# Tuning an antibody Fv against an anti-sigma factor

The starting antibody Fv sat across strands and loops of its target, an anti-sigma regulatory factor (a Ser/Thr protein kinase) from Nocardiopsaceae. The structures and binding outcomes here all came from computation, and none was measured.

Target: MPAAPSPSAFSPVRWEPRIYPGSLDQASRVRTDVRRDLAAFPDSVAADVALAASELFANAVEYTASSGENGEAVRALRLSAPDRLRLEVTDGGFTEARPAIPALTGTDWFTAERHRGLLMVSAIALDWGYFPVYEHPSLNLGLVVWAEFGLDPAQVPSGLDRFIHTR

Starting Fv: VH: EVQLVESGGGLVQPGRSLRLSCTTSGFEFSLYYMSWFRQAPGKGLEWVGFISTKKRGGTAEYAAFVKGRFTISRDDSRSIAYLQMTSLKPEDTAVYYCSRINPYYYRLPYWGQGTLVTVSS VL: DILMTQTPLSLSVTPGQPASISCKSSQSIVDYDNFPLLYWYLQKPGQSPQLLIYEASNLASGVPERFSGSGSGTDFTLKIRRVEAEDVGVYYCMQSLGGRYTFGQGTKVEIK

Predicted complex (target, then binder):
């Protein structure tokens, strides 16, 4: 779980998590929404985050329970530090049972396609990782895959609310 | 834009039933929990209950005062949530509001105009 | 359900003086991200409730800086540094844990 923000001059900014149906036809919508949410940020940063979001979303849809009829994936964005944007995509890692959390790097007999998306993300992000999310110990909300992107603090829009609602 | 419009309120006698509707647009209804709140005249706000998404079982949870008298349901094909109220009492007189809930971030619900339910003989 | 207890229930304040309202929850109200799920709002006479503070200490957009919120765990406080005439109304705390919202009884703030 992320730590509470520092009491310093900087307060983290969070966008309302966006929920998407778990189908690949939503990938372009994911990119468009990142572009919209980051419209006031540098275009290169917005483009990198949008690309990473669509890749992590596609992975969630293709390789987890997110692609089921009632499947979904969730995209979260935060300005976690003056020089850092954090993207998170929560997949539906499991459907109805509380299963073991798999290692993200597993490559058994599954295709290499999931690794290619993560390799692309690792090439454009400063860092990435994963962790499970629970509403409480018996309710797994999914596996979060996150990526962080650097930006010049001087280019961060001024006057941002600490929480930004979806339209 | 996100819109939620409550309807179905009116004057009803104690012991009778009434169904409220919450008609929504501007968002993917099937992905959100739906919640009902109320405010009696001159009183504070009260949460009535919510209904989860079909992915989460489509189950409802209620505030303790409901005691089985109200039922929340949803029709995802029409993007409508319902509050079925039975065994109405004068203390159920209130403006009723619906709201959507993002299951990944709980916060203050959107407020519409609400619909007034008056329970009086 | 989580009980939310506000004190005082009524507050009469001279303009320009500070005001403080306490809200206590019957149990911890922290989400899985470790953020307090505690909100303050004001219902002015004849108006719908408006959000003042979210997650215990964050000012909502457009809310004057004379308002502040603090607290953690089960004990939370709303403060108005210098009360103005437009601050009259009923203040409520609310918690949202698990989507099972509960509200404090309200604190009526009046100018004397």
């Amino acid at each position: 779980m992320p730590a509470a923000p520092s009491p310093s001059a900087f307060s983290p900014v969070r966008w309302e998590p966006r929920i998407y149906p778990g189908s690949l036809d939503q990938a372009s919508r994911v990119r468009t929404d990142v572009r919209r949410d980051l419209a006031a940020f540098p275009d290169s940063v917005a483009a990198d985050v949008a690309l990473a979001a669509s890749e992590l979303f596609a992975n969630a849809v293709e390789y987890t329970a997110s692609s089921g009829e009632n499947g979904e994936a969730v995209r979260a964005l935060r300005l976690s530090a003056p020089d850092r944007l954090r993207l998170e995509v929560t997949d539906g890692g499991f459907t109805e049972a509380r299963p073991a959390i798999p290692a993200l790097t597993g490559t058994d007999w599954f295709t290499a396609e999931r690794h290619r998306g993560l390799l692309m993300v690792s090439a454009i992000a400063l860092d990435w990782g994963y962790f499970p999310v629970y509403e409480h110990p018996s309710l797994n909300l999914g596996l979060v895959v996150w990526a962080e992107f650097g930006l010049d603090p001087a280019q961060v829009p001024s006057g941002l609310d600490r929480f930004i609602h979806t339209r | 834009e996100v819109q939620l419009v409550e309807s179905g309120g009116g004057l009803v006698q104690p012991g009778r039933s009434l169904r409220l509707s919450c008609t929504t647009s501007g968002f993917e209804f099937s992905l959100y929990y739906m919640s009902w709140f109320r405010q009696a005249p001159g009183k504070g706000l009260e949460w009535v209950g919510f209904i989860s998404t079909k992915k989460r079982g489509g189950t409802a949870e209620y505030a303790a005062f409901v005691k089985g008298r109200f039922t929340i349901s949803r029709d995802d094909s029409r993007s409508i949530a319902y509050l079925q109220m039975t065994s109405l009492k004068p203390e159920d007189t209130a403006v009723y509001y619906c709201s959507r809930i993002n299951p990944y971030y709980y916060r203050l619900p959107y407020w519409g105009q609400g619909t007034l339910v008056t329970v009086s003989s | 359900d989580i009980l939310m207890t506000q004190t005082p229930l009524s507050l009469s304040v001279t303009p320009g003086q500070p005001a403080s309202i306490s809200c206590k929850s019957s149990q911890s109200i922290v989400d899985y991200d470790n953020f307090p799920l505690l909100y303050w709002y004001l219902q002015k006479p004849g108006q719908s409730p408006q959000l003042l503070i979210y997650e215990a200490s964050n000012l909502a957009s457009g809310v004057p800086e004379r308002f502040s919120g603090s607290g953690s765990g089960t004990d939370f406080t709303l403060k108005i540094r210098r009360v103005e005439a437009e601050d009259v109304g009923v203040y409520y705390c609310m918690q949202s844990l698990g989507g099972r919202y509960t509200f404090g009884q309200g604190t009526k703030v009046e100018i004397k």

Antibody residues are marked HC (heavy chain) or LC (light chain) and numbered sequentially along each chain. Unmarked residues belong to the target.

CDR-H3 lay over Pro17 and Ile19, with HC Tyr104 reaching Glu72 and Val74, and HC Arg100 pairing with Glu16. LC Glu55 formed a salt bridge with Arg14, while LC Tyr54 rested against Arg162 and Phe163. Each mutant was compared with its parent, the best design up to that point.

## 1. HC S52R, HC R107I and LC D33Q

HC Ser52 and LC Asp33 had no stable contacts, while HC Arg107 touched Phe163 and hydrogen-bonded to His165. The combination was predicted to be advantageous and became the parent.

In a shifted pose, HC Arg52 paired with Glu135 and lay against Leu139, HC Ile107 kept the Phe163 contact, and LC Gln33 hydrogen-bonded to Glu88. HC Tyr33 also reached Glu135, and HC Arg56 reached Glu72. Matching these acidic residues probably helped, though no mutation was tested alone.

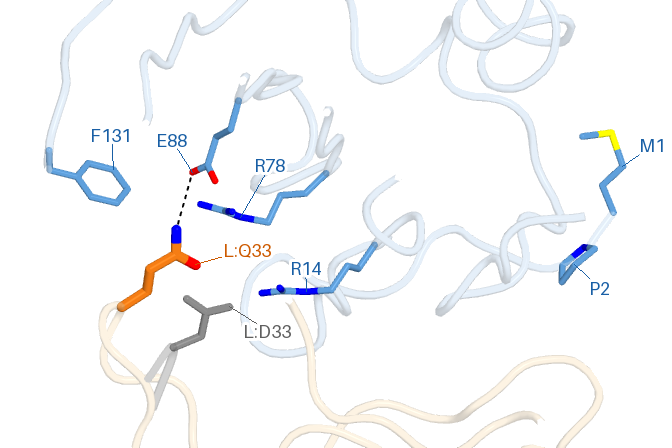
LC D33Q near Arg78, Glu88 and Phe131, with the old side chain gray, the new one orange and target residues blue. The close-ups each come from a single predicted structure, whose polar contacts are dashed; the text follows the consensus of the predictions, so the two can differ.

## 2. HC R52I and HC Y104K

HC Arg52 held Glu135, and HC Tyr104 lay among Pro17, Ile19, Val74 and Leu141 while hydrogen-bonding to Glu72. This mutant scored far below the parent.

No reliable pose emerged. Isoleucine cannot form a salt bridge and lysine is a poor match for a largely nonpolar patch, so either could have been responsible.

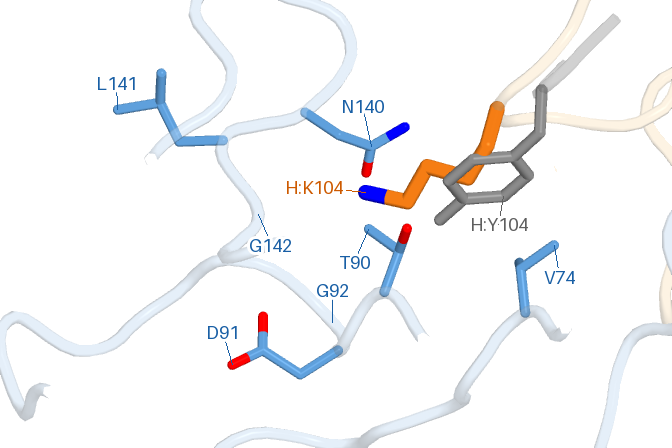
HC Y104K with Val74, Thr90 and Leu141.

## 3. HC L31W

HC Leu31, in CDR-H1, rested on Ile19 and Pro21. With tryptophan there, the modelled interaction got weaker.

The indole added Tyr20 to those contacts, but HC Pro103 lost Ile19. The larger ring may have disturbed neighbouring packing.

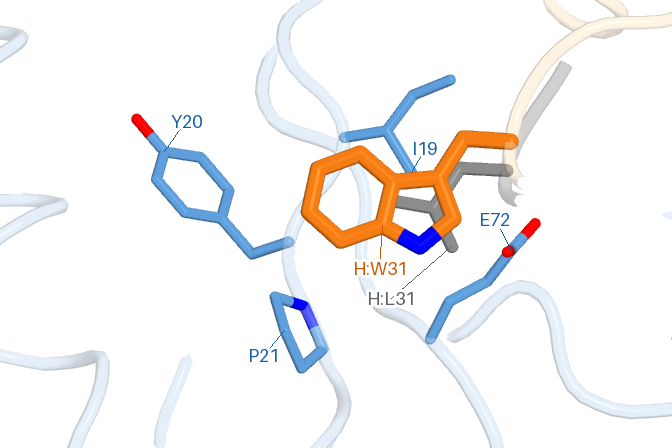
HC L31W beside Ile19, Tyr20 and Pro21.

## 4. LC G98P

LC Gly98, in CDR-L3, only grazed Glu135. Proline was predicted to be tolerated, with no clear gain, and the parent stayed.

Its ring settled against Glu135, while contacts with Ile19 and Pro12 slipped elsewhere, perhaps cancelling any benefit.

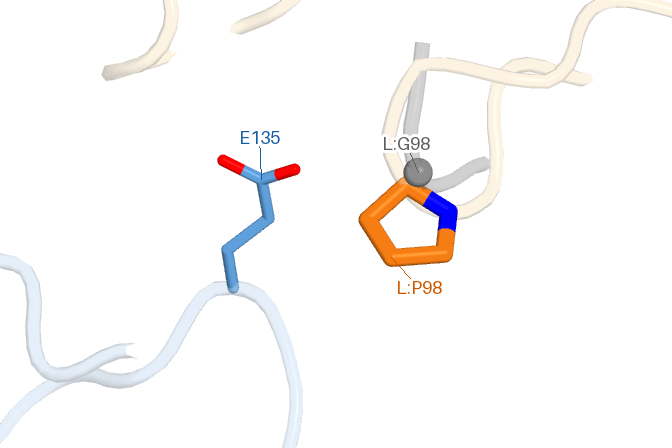
LC G98P next to Glu135.

## 5. HC Y104W, HC I107V and LC E55D

HC Tyr104 hydrogen-bonded to Glu72 and the Leu141 backbone, HC Ile107 touched Phe163, and LC Glu55 paired with Arg14. The predicted effect was negative.

HC Trp104 reached Thr90 and Val133 but made neither hydrogen bond, and HC Val107 fell short of Phe163. LC Asp55 kept its salt bridge, making the HC mutations the likelier causes.

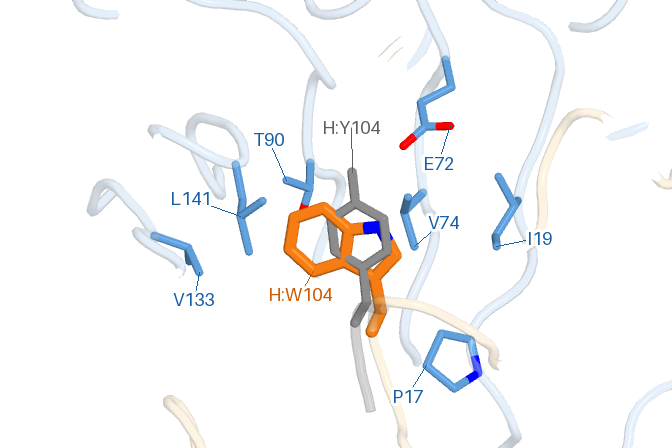
HC Y104W among Pro17, Ile19, Glu72, Val74 and Leu141.

## 6. HC R52G, LC F35P and LC Y54D

HC Arg52 paired with Glu135, and LC Phe35 brushed Arg14 and Arg78. The framework residue LC Tyr54 lay on Arg162 and Phe163, hydrogen-bonding to the backbone at Pro12 and Arg162. By the model, this mutant was far less likely to bind.

It had no dependable pose. Removing a salt bridge and an aromatic surface may have loosened both chains, and proline could have strained CDR-L1.

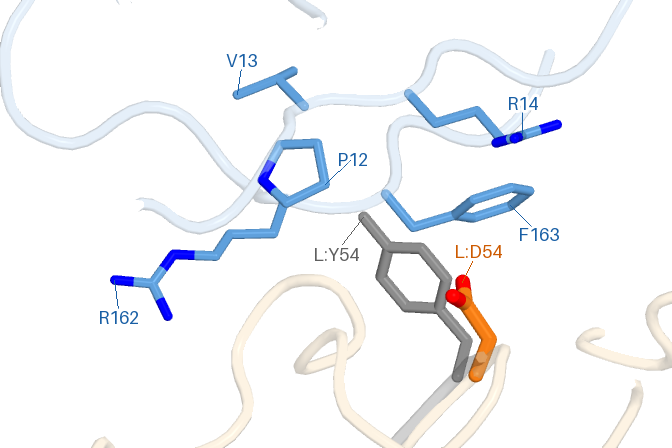
LC Y54D overlaid on the parent's pose, near Pro12, Arg162 and Phe163.

## 7. HC L31G and LC S61G

HC Leu31 covered Ile19 and Pro21, while LC Ser61 touched Asp161 and hydrogen-bonded to the Phe163 backbone. The pair was predicted to be severely damaging.

Both glycines made only glancing contact, and the bond from HC Asn102 to Glu16 disappeared. The missing side chains probably cost packing at both sites, and glycine may also have made the loops floppier.

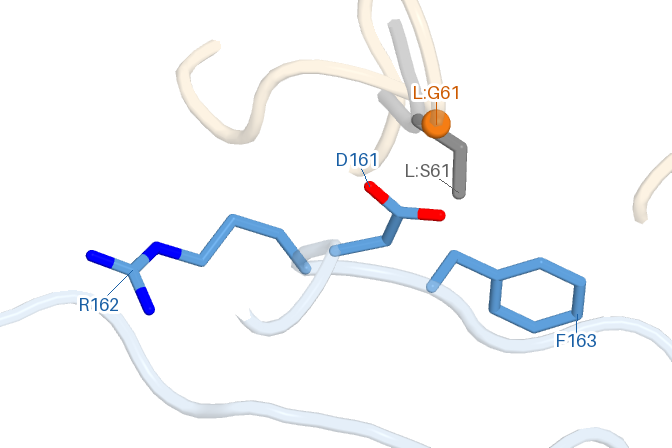
LC S61G beside Asp161, Arg162 and Phe163.

## 8. HC Y105D and LC F35A

HC Tyr105 lay against Arg14, Pro17 and Phe163, whereas LC Phe35 hardly met the target. The modelled interaction got stronger, and both mutations were carried forward.

HC Asp105 formed a salt bridge with Arg14 and retained Pro17, while LC Ala35 made no lasting contact. HC Ile107 gained Arg14, and HC Tyr110 hydrogen-bonded to His165. The charge pair was a plausible cause, although trimming the LC side chain may have contributed.

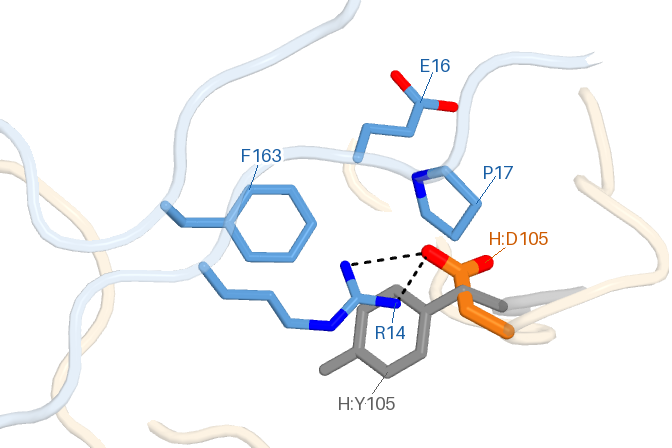
HC Y105D with Arg14, Glu16, Pro17 and Phe163.

## 9. LC A60F

LC Ala60, in CDR-L2, hydrogen-bonded to Arg162 through its own backbone. The predicted effect of phenylalanine was positive, making this the new parent.

The backbone bond survived, the ring leaned on Phe163, and HC Tyr110 gained a bond to Glu16. This lone mutation probably worked by covering nonpolar surface beyond alanine's reach.

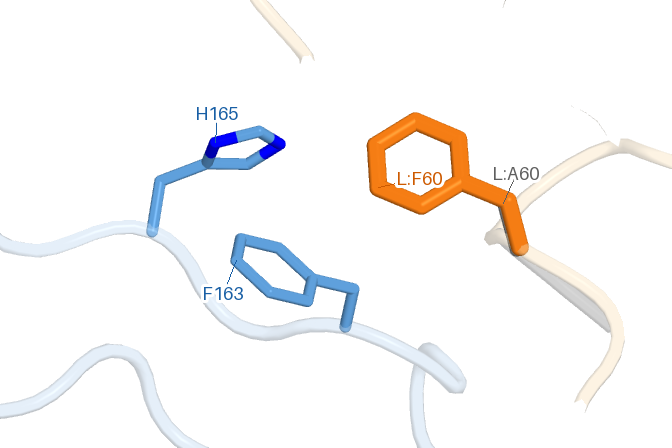
LC A60F near Phe163 and His165.

## 10. LC Y54F

LC Tyr54 touched Arg14 and Phe163 and hydrogen-bonded to the Arg162 backbone. The mutant scored level with the parent and was not kept.

Phenylalanine preserved the packing without the hydrogen bond, suggesting that the ring mattered more than the hydroxyl. The salt bridges from HC Arg56 and HC Asp105 also vanished, and the contacts did not explain why that cost so little.

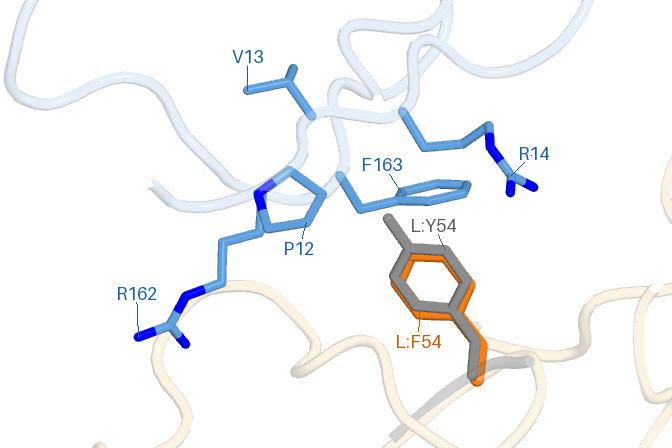
LC Y54F among Arg14, Arg162 and Phe163.

## 11. HC K55Y, HC D105G and LC F60Y

HC Lys55 paired with Glu72 and bonded to the Gly71 backbone, HC Asp105 paired with Arg14, and LC Phe60 touched Phe163. Together, the mutations were predicted to be damaging.

LC Tyr60 added a hydrogen bond to His165, but HC Tyr55 and HC Gly105 scarcely reached the former charge partners. Two lost salt bridges likely outweighed the addition.

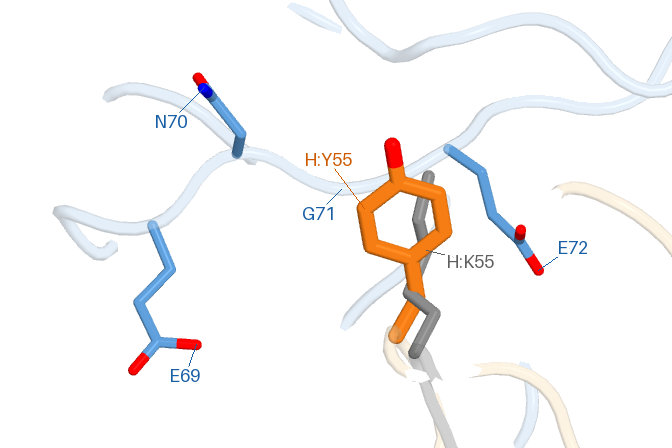
HC K55Y beside Asn70, Gly71 and Glu72.

## 12. HC N102F, HC D105R and LC Y54R

HC Asn102 hydrogen-bonded to Glu16 and the Pro17 backbone, while HC Asp105 and LC Tyr54 both contacted Arg14. The modelled interaction got much weaker.

No convincing pose was found. Two new arginines near Arg14 would be expected to repel it, and a phenyl ring cannot replace asparagine's hydrogen bonds.

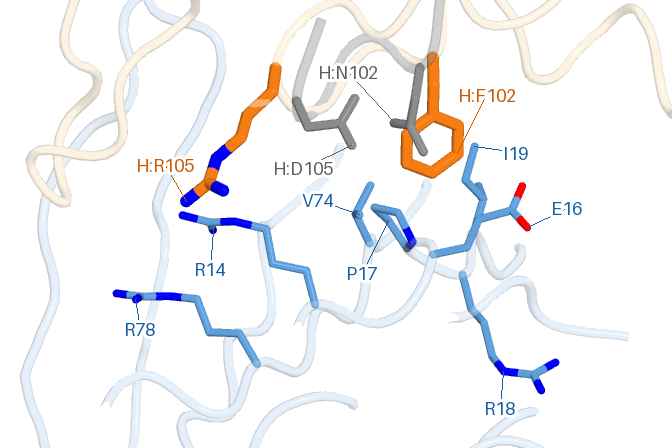
HC N102F and HC D105R with Arg14, Glu16 and Pro17.

## 13. LC Y32F and LC S61F

LC Tyr32 rested on Val133 and Tyr134, and LC Ser61 hydrogen-bonded to the backbone of Arg162 and Phe163. The model judged this mutant less likely to bind.

LC Phe32 kept its contacts. LC Phe61 touched Asp161 but lost both bonds, and LC Phe60 let go of Arg162, pointing to the serine replacement as the likelier problem.

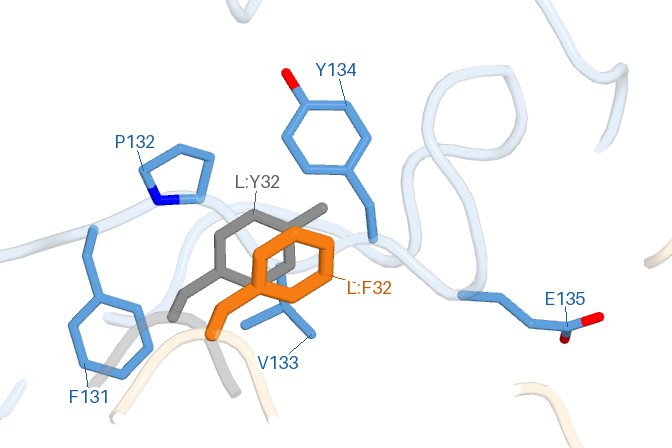
LC Y32F against Val133 and Tyr134.

## 14. HC Y32D, HC R100Q and LC L59W

HC Tyr32 touched Ile19, HC Arg100 paired with Glu16, and LC Leu59 lay on Arg162. This mutant scored below the parent.

HC Asp32 found Arg167, and LC Trp59 extended to Ala9 and Ser11. However, HC Gln100 made no salt bridge, and HC Asn102 lost Glu16 too. The new peripheral contacts apparently could not compensate.

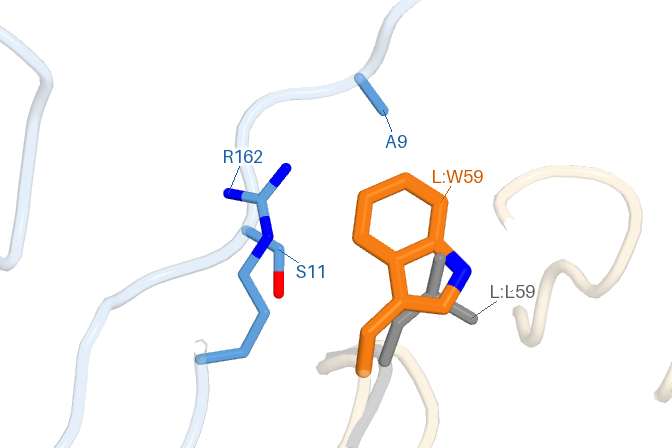
LC L59W with Ala9, Ser11 and Arg162.

## What the predictions favored

Mutant 9 was the best design, scoring far above the start with a confidently modelled interface. It carried HC S52R, Y105D and R107I, plus LC D33Q, F35A and A60F.

Final Fv: VH: EVQLVESGGGLVQPGRSLRLSCTTSGFEFSLYYMSWFRQAPGKGLEWVGFIRTKKRGGTAEYAAFVKGRFTISRDDSRSIAYLQMTSLKPEDTAVYYCSRINPYDYILPYWGQGTLVTVSS VL: DILMTQTPLSLSVTPGQPASISCKSSQSIVDYQNAPLLYWYLQKPGQSPQLLIYEASNLFSGVPERFSGSGSGTDFTLKIRRVEAEDVGVYYCMQSLGGRYTFGQGTKVEIK

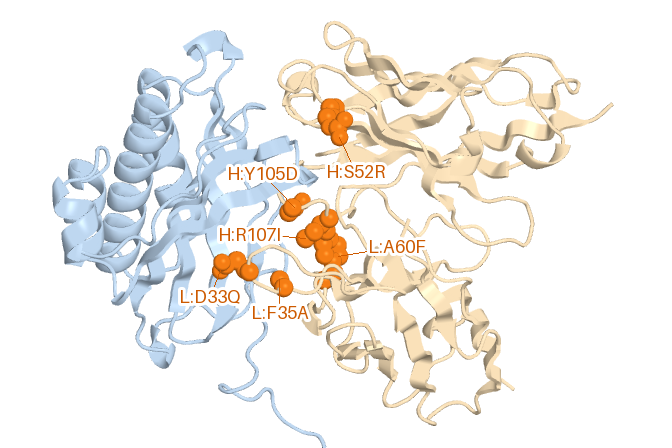
The whole final complex, with the target pale blue, the antibody pale orange and side chains that differ from the start as orange spheres.

The predictions favored matched charges, though the evidence came from combined mutations. Basic residues at HC 52, 55 and 100 faced Glu135, Glu72 and Glu16, and acidic ones at HC 105 and LC 55 faced Arg14.

Nonpolar patches suited leucine at HC 31 over Ile19 and tyrosine at HC 104 over Pro17 and Val74. Phe163 was best served by isoleucine at HC 107 and aromatic rings at LC 54 and 60, with LC A60F the only gain traced to a single mutation. Small polar residues, HC Asn102 and LC Ser61, supplied hydrogen bonds to the target's backbone.

The predictions argued against glycine at these anchors, positive charge near Arg14, and bulkier side chains that added contacts at the expense of existing packing or hydrogen bonds.